# Designing a minibinder for cyclic pyranopterin monophosphate synthase

The target is cyclic pyranopterin monophosphate synthase, an enzyme of molybdenum cofactor biosynthesis.

Target sequence: MVDVSNKPGTVRTATASGRVLLGKKVFDLVKSNQMKKGDVLPTAQLAGICAAKQTSQLIPLCHPVALSKVDVTLTLVEETHEVGVNGYAKCTGQTGVEMEALTAVAVAALTVYDMCKAVSREIRITDIRLTSKTGGTRGDYQE

Starting 65-residue binder: DDYEKEEYVEKYLPMIDFLIEAYKNYDDDDDDDDDDNYYNYFFNSKETILELAIRLLKSVIKLLQ

The two are predicted to dock like this:
Amino acid sequence: MVDVSNKPGTVRTATASGRVLLGKKVFDLVKSNQMKKGDVLPTAQLAGICAAKQTSQLIPLCHPVALSKVDVTLTLVEETHEVGVNGYAKCTGQTGVEMEALTAVAVAALTVYDMCKAVSREIRITDIRLTSKTGGTRGDYQE
Amino acid sequence: DDYEKEEYVEKYLPMIDFLIEAYKNYDDDDDDDDDDNYYNYFFNSKETILELAIRLLKSVIKLLQ
């Protein structure tokens, strides 16, 4: 764990992505809003946004971060019957927000899984990764 | 089945309430009044808040049918 108490605060951003492979049956139910627990995409979006704020409570060695912005976007992908999940986090501070973006994506993906699991046991959450970051002292990242 | 639907409704209501409060307190264009607007860091825009609230409310209405 690195001491950052003397680093200047800068504007820091991060994006992350993930995929939820639903299969055609579940995909069609989500697309037509026929899942028993309710509308999957907005519920998962809200869950991910709220989870970003909880990151330091979930990931023990992460420092608390005062987020200035969080966004989670879920996109239905017809060709592969999946949900693409994208997360964005922003702060002004001494540490980056990579974990907040990743946590937002992870929890949104888990919410999709939970709301759909009664229909299929073959749902897969995969490819959760950091896709960009800016504002750190070691330079920016873009995949 | 009907009791499960009532349970889901009970879980949706706090989420909708949170969104309504966020909508009422969202600061679109106020330059710099106070420190941080608590709700501005959850959401990109007032329209996003409203869209989420409407879709979750529709889920509640459907569950009550």

The target's site is a helix spanning Leu41 to Lys53, flanked by a loop (Asn33 to Asp39) and a strand (Ser68 to Asp71). Every structure and binding outcome here is computed rather than measured. Each round mutates the best binder so far, called the parent sequence, which is replaced only on a predicted improvement.

## Round 1

Problem: Do methionine 15 to glutamine and lysine 62 to arginine make a better or worse binder?

Solution: A worse one, by prediction. Arg62 adds hydrogen bonds to target Asn33 and Met35, but polar Gln15 only grazes target Leu46, where methionine packs. Packing on target Thr43 and Asp71 also disappears, and these losses may outweigh the new bonds.

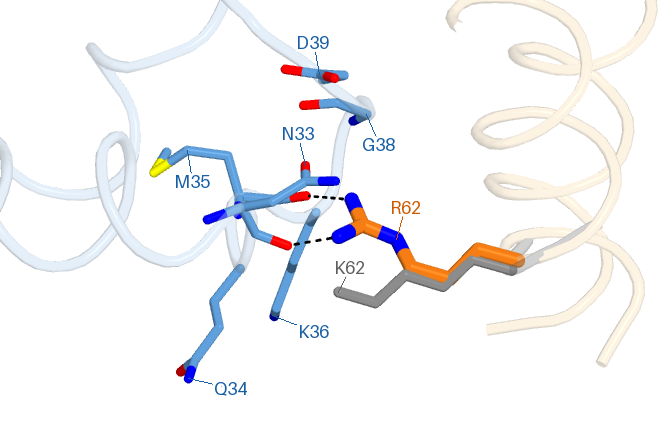
Lysine 62 to arginine near target Asn33 and Met35, with the old side chain gray, the new orange and target residues blue. In every panel, a dashed line is a polar contact in that particular model; the text counts only contacts that most of the models share.

## Round 2

Problem: Suppose threonine 48 to glutamine is present. Does binding suffer?

Solution: No, predicted binding is about the same. Either residue merely brushes target Gln45, and glutamine's light touches on target Ile49 and Asp71 come with a few losses elsewhere. The parent sequence stays.

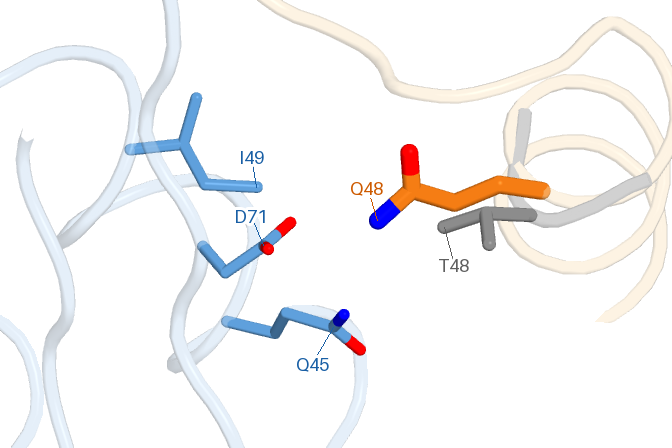
Threonine 48 to glutamine near target Gln45, Ile49 and Asp71.

## Round 3

Problem: Which way does affinity move with tyrosine 12 to isoleucine, tyrosine 41 to leucine and phenylalanine 42 to leucine?

Solution: Sharply downward in the model, with no reliable pose. In the parent, Tyr12 hydrogen-bonds to target Lys37 and Thr43, Tyr41 to target Lys53, and Phe42 covers target Ile49 and Cys50. Losing three rings together may be too much.

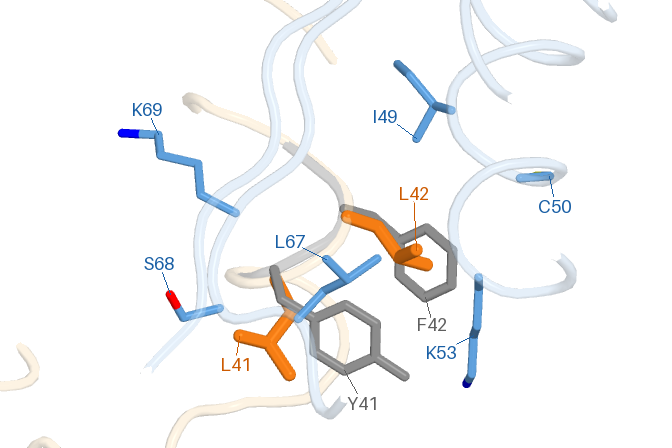
Tyrosine 41 and phenylalanine 42 to leucine, overlaid on the parent's pose near target Ile49 and Lys53.

## Round 4

Problem: What does arginine 55 to alanine do to the interaction?

Solution: It is predicted to loosen it. Alanine in the third helix still packs on target Pro42, but the salt bridge to target Asp39 is gone, suggesting that the charge matters.

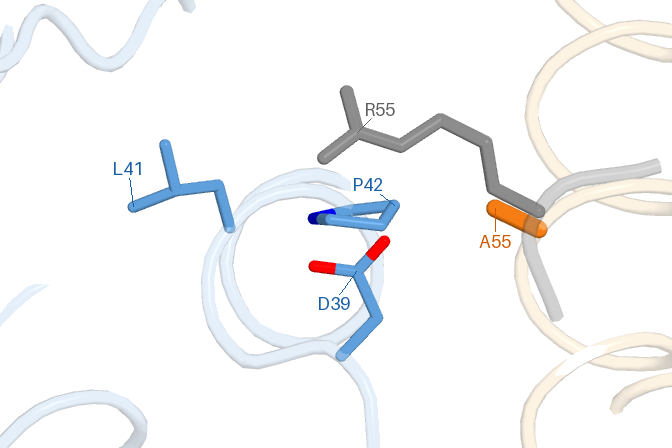
Arginine 55 to alanine near target Asp39 and Pro42.

## Round 5

Problem: With phenylalanine 42 to leucine and lysine 62 to arginine, is binding increased, decreased or unchanged?

Solution: Increased, as computed, giving a new parent sequence. Leu42 keeps target Ile49 while releasing Cys50 and Lys53. Arg62 hydrogen-bonds to the target's Asn33 side chain and the Asn33 and Met35 backbones, where lysine reaches only the Asn33 backbone. Its branched tip plausibly helps, though neither mutation is tested alone.

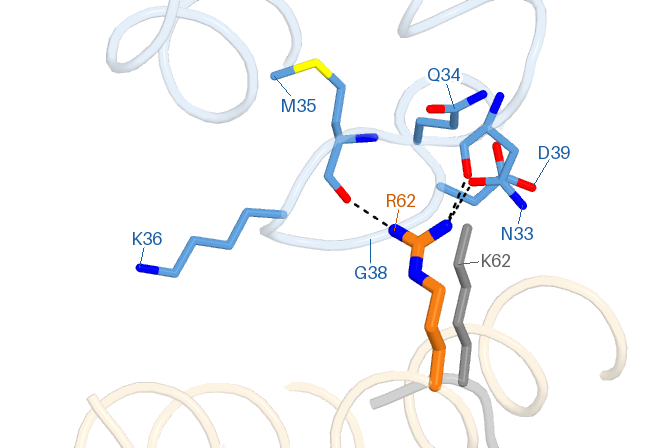
Lysine 62 to arginine near target Asn33 and Met35.

## Round 6

Problem: Do leucine 42 to tyrosine, arginine 55 to glutamine and leucine 56 to proline improve the binder or worsen it?

Solution: The predicted binder is far worse, with no dependable placement. Gln55 cannot form the salt bridge to target Asp39, and Tyr42 adds bulk by target Ile49. Proline may distort the third helix where Leu56 rests on target Pro42 and Thr43.

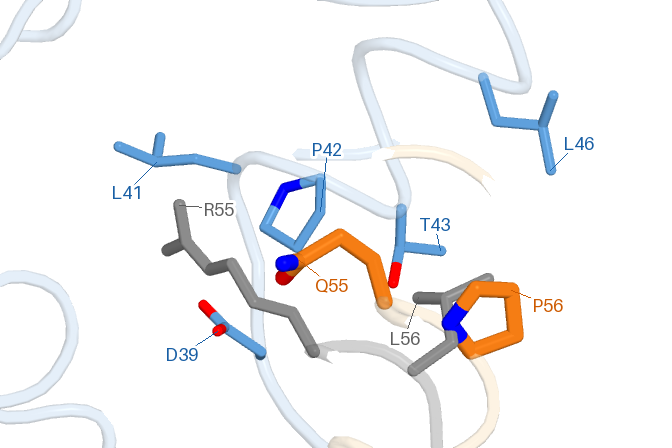
Arginine 55 to glutamine and leucine 56 to proline, overlaid on the parent's pose near target Asp39 and Pro42.

## Round 7

Problem: Would tyrosine 8 to phenylalanine and leucine 63 to phenylalanine make a poorer binder?

Solution: Yes, a much poorer one is predicted, and its pose is uncertain. In the parent, Tyr8 lies against target Lys37 and Leu63 skims target Lys36. These contacts do not explain so large a drop.

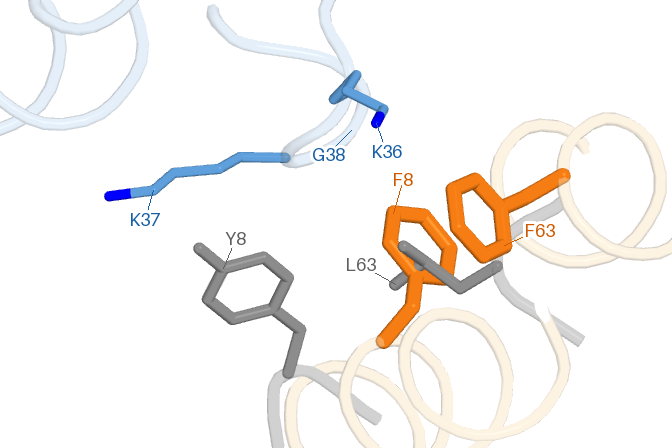
Tyrosine 8 and leucine 63 to phenylalanine near target Lys36 and Lys37.

## Round 8

Problem: Where does tyrosine 41 to serine take the affinity?

Solution: Upward, by prediction, and this becomes the parent sequence. Serine, in the second helix, gives up target Leu67 but keeps Ser68 packing, the Lys53 hydrogen bond and backbone pairing with Val70. Binder Asp33 gains a salt bridge to target Lys90, and binder Leu42 reaches target Lys53, although some packing on target Gln45 and Ile49 is lost. A small hydroxyl side chain may seat better here.

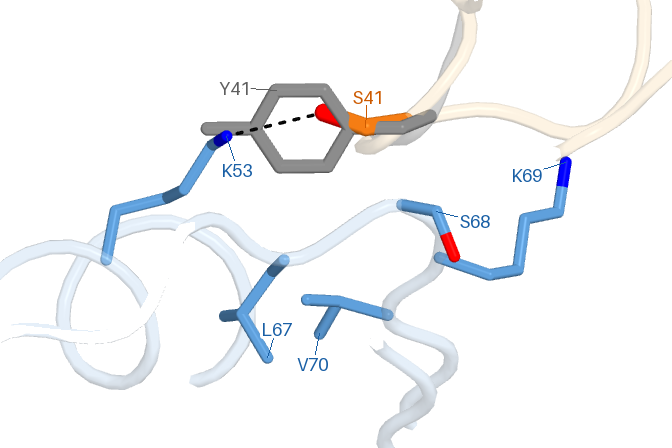
Tyrosine 41 to serine near target Lys53, Ser68 and Val70.

## Round 9

Problem: How does phenylalanine 43 to leucine affect the interaction?

Solution: It loosens it greatly in the model. Phe43, in a binder loop, packs on target Leu46 and bonds through its backbone to target Lys69. Leucine loses both and only brushes target Ile49, so the ring's reach seems important.

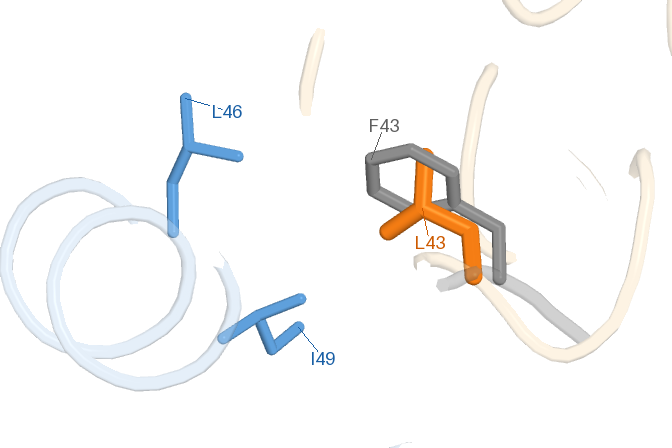
Phenylalanine 43 to leucine near target Leu46 and Ile49.

## Round 10

Problem: How would you classify the effect of leucine 19 to glutamine, asparagine 40 to glycine and serine 41 to asparagine?

Solution: Predicted binding is greatly decreased, and no clear pose emerges. Gln19 replaces a hydrophobic partner of target Leu46 with a polar one. The other two may unsettle backbone bonds to target Lys69 and Val70.

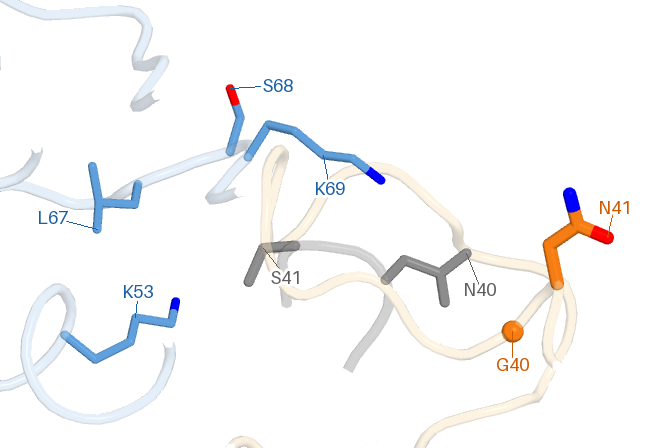
Serine 41 to asparagine and asparagine 40 to glycine, overlaid on the parent's pose near target Lys53 and Lys69.

## Round 11

Problem: Does arginine 62 to tyrosine give a better or worse binder?

Solution: A far worse one, as modelled. Tyrosine only skims the target loop from Asn33 to Lys36, losing all of arginine's hydrogen bonds. The loop's carbonyls appear to favor a flexible, positive donor.

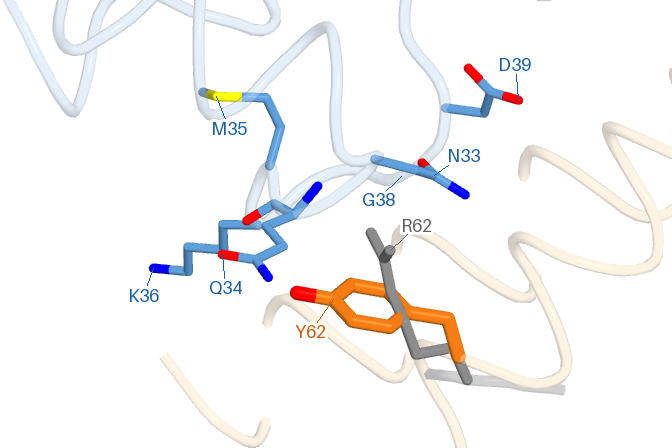
Arginine 62 to tyrosine near target Asn33 and Met35.

## Round 12

Problem: Suppose leucine 52 to isoleucine and leucine 56 to valine are present. Is the binder poorer?

Solution: Yes, far poorer by prediction. Ile52 shifts from target Pro42 to Gln45, while the shorter Val56 loses target Pro42 and Thr43. Uncovering Pro42 from both positions is a likely cost.

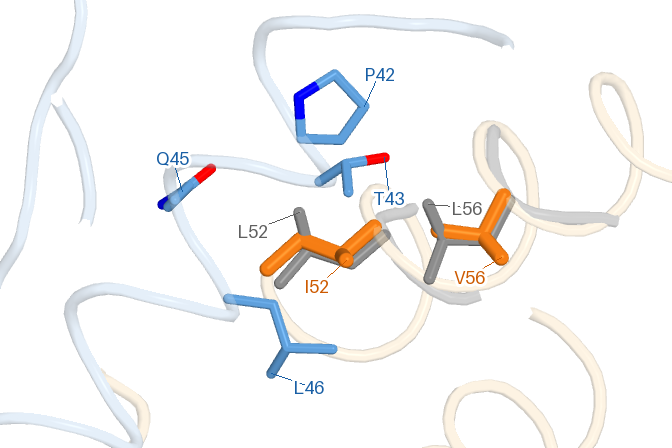
Leucine 52 to isoleucine and leucine 56 to valine near target Pro42, Thr43 and Gln45.

## Round 13

Problem: Which direction does affinity take with aspartate 35 to proline, threonine 48 to glutamine and leucine 52 to isoleucine?

Solution: Computed affinity rises, and all three enter the parent sequence. Pro35 gives a binder loop new packing on target Ser68, and Gln48 grazes target Gln45 and Asp71. Ile52 again moves to target Gln45, but Leu56 now remains to cover target Pro42. The credit cannot be divided.

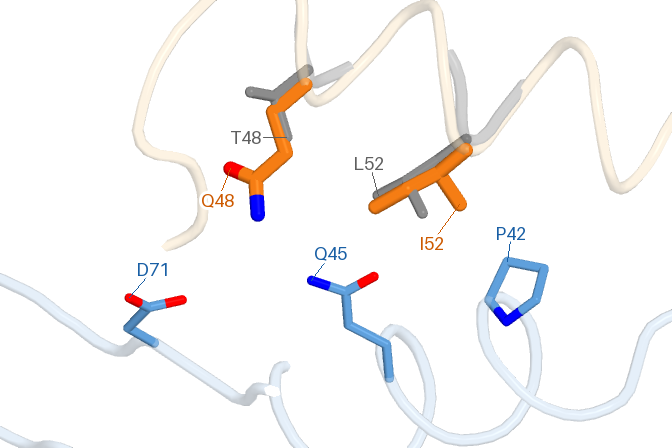
Leucine 52 to isoleucine and threonine 48 to glutamine near target Pro42, Gln45 and Asp71.

## Round 14

Problem: What do leucine 56 to glutamate and arginine 62 to methionine do to the interaction?

Solution: They are predicted to loosen it severely, leaving no trustworthy pose. Glutamate would put a charge against nonpolar target Pro42, and methionine cannot donate arginine's hydrogen bonds.

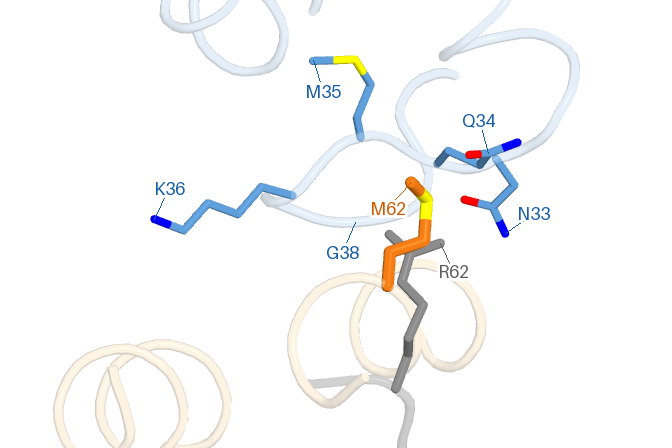
Arginine 62 to methionine, overlaid on the parent's pose near target Asn33 and Met35.

## Round 15

Problem: Is binding increased, decreased or unchanged by aspartate 1 to alanine, asparagine 40 to tryptophan and arginine 62 to leucine?

Solution: Greatly decreased, in the model. Ala1 loses only a faint touch on target Lys36, and Trp40 keeps the backbone bond to target Lys69. Leu62 forfeits the bonds to target Asn33 and Met35, making it the likeliest cause given round 11.

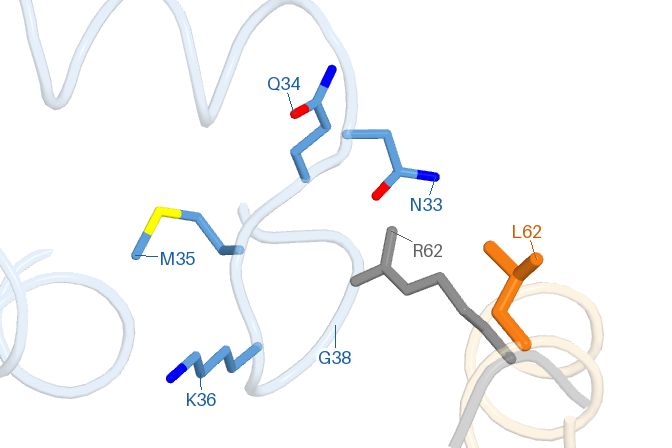
Arginine 62 to leucine near target Asn33 and Met35.

## Round 16

Problem: Do tyrosine 26 to tryptophan and isoleucine 52 to valine make the binder better or worse?

Solution: Worse, by prediction. Trp26 loses a marginal contact with target Lys69. Val52, one carbon shorter, no longer packs on target Gln45, which may be the larger loss.

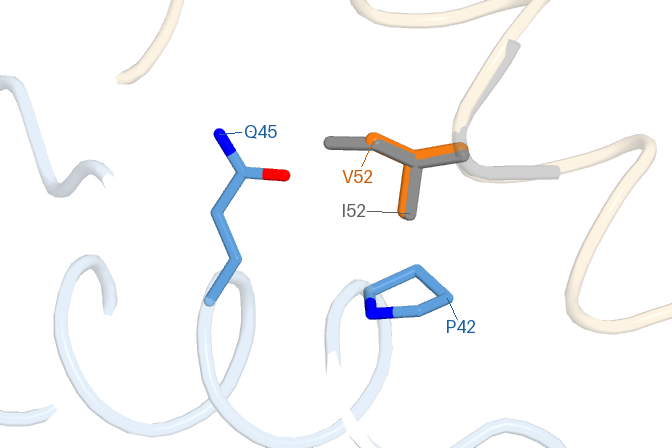
Isoleucine 52 to valine near target Pro42 and Gln45.

## Round 17

Problem: Would tyrosine 12 to arginine, aspartate 32 to tyrosine and proline 35 to arginine weaken binding?

Solution: Yes, the predicted drop is large and the pose unresolved. Arg12 replaces a ring that packs on and hydrogen-bonds to target Lys37, and may repel that lysine. Arg35 replaces the proline resting on target Ser68, while binder Asp32 has no stable contact to lose.

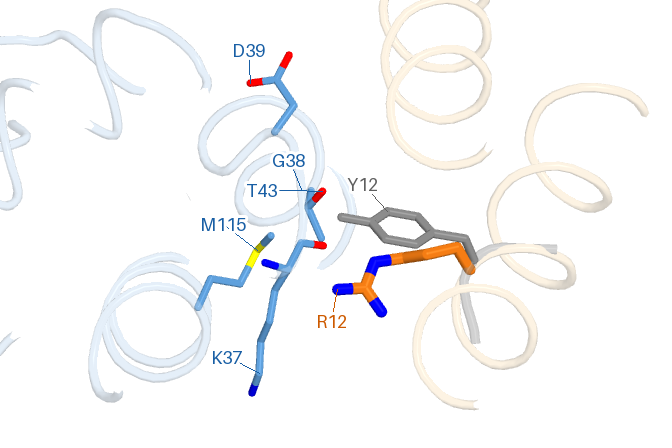
Tyrosine 12 to arginine, overlaid on the parent's pose near target Lys37 and Thr43.

## What the target wants

The best design comes from round 13. It carries Pro35, Ser41, Leu42, Gln48, Ile52 and Arg62, and is predicted to bind far better than the start, with a confidently modelled interface.

Final sequence: DDYEKEEYVEKYLPMIDFLIEAYKNYDDDDDDDDPDNYYNSLFNSKEQILEIAIRLLKSVIRLLQ

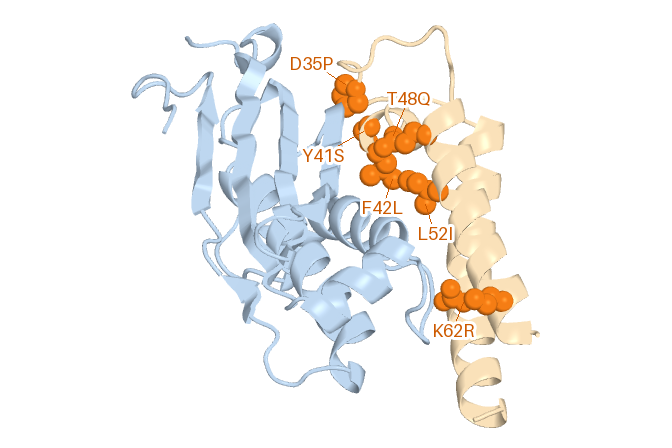
The final complex, with the target pale blue, the binder pale orange and side chains that differ from the start as orange spheres.

The predictions favor hydrophobic cover for the target's helix: binder Met15, Phe18, Leu19 and Phe43 on Leu46, binder Leu42 on Ile49, binder Ile52 on Gln45, and binder Leu56 on Pro42 and Thr43. Along the target's loop, they favor binder Arg55 for Asp39, binder Arg62 for Asn33 and Met35, and binder Tyr8 and Tyr12 against Lys37. By the target's strand, they prefer serine to tyrosine at binder position 41, with backbone bonds to target Lys69 and Val70 intact.

The clearest things to avoid, each tested alone, are leucine at binder position 43, alanine at 55 and tyrosine at 62. Combined mutations also caution against polar residues facing target Leu46 and shorter side chains at binder positions 52 and 56.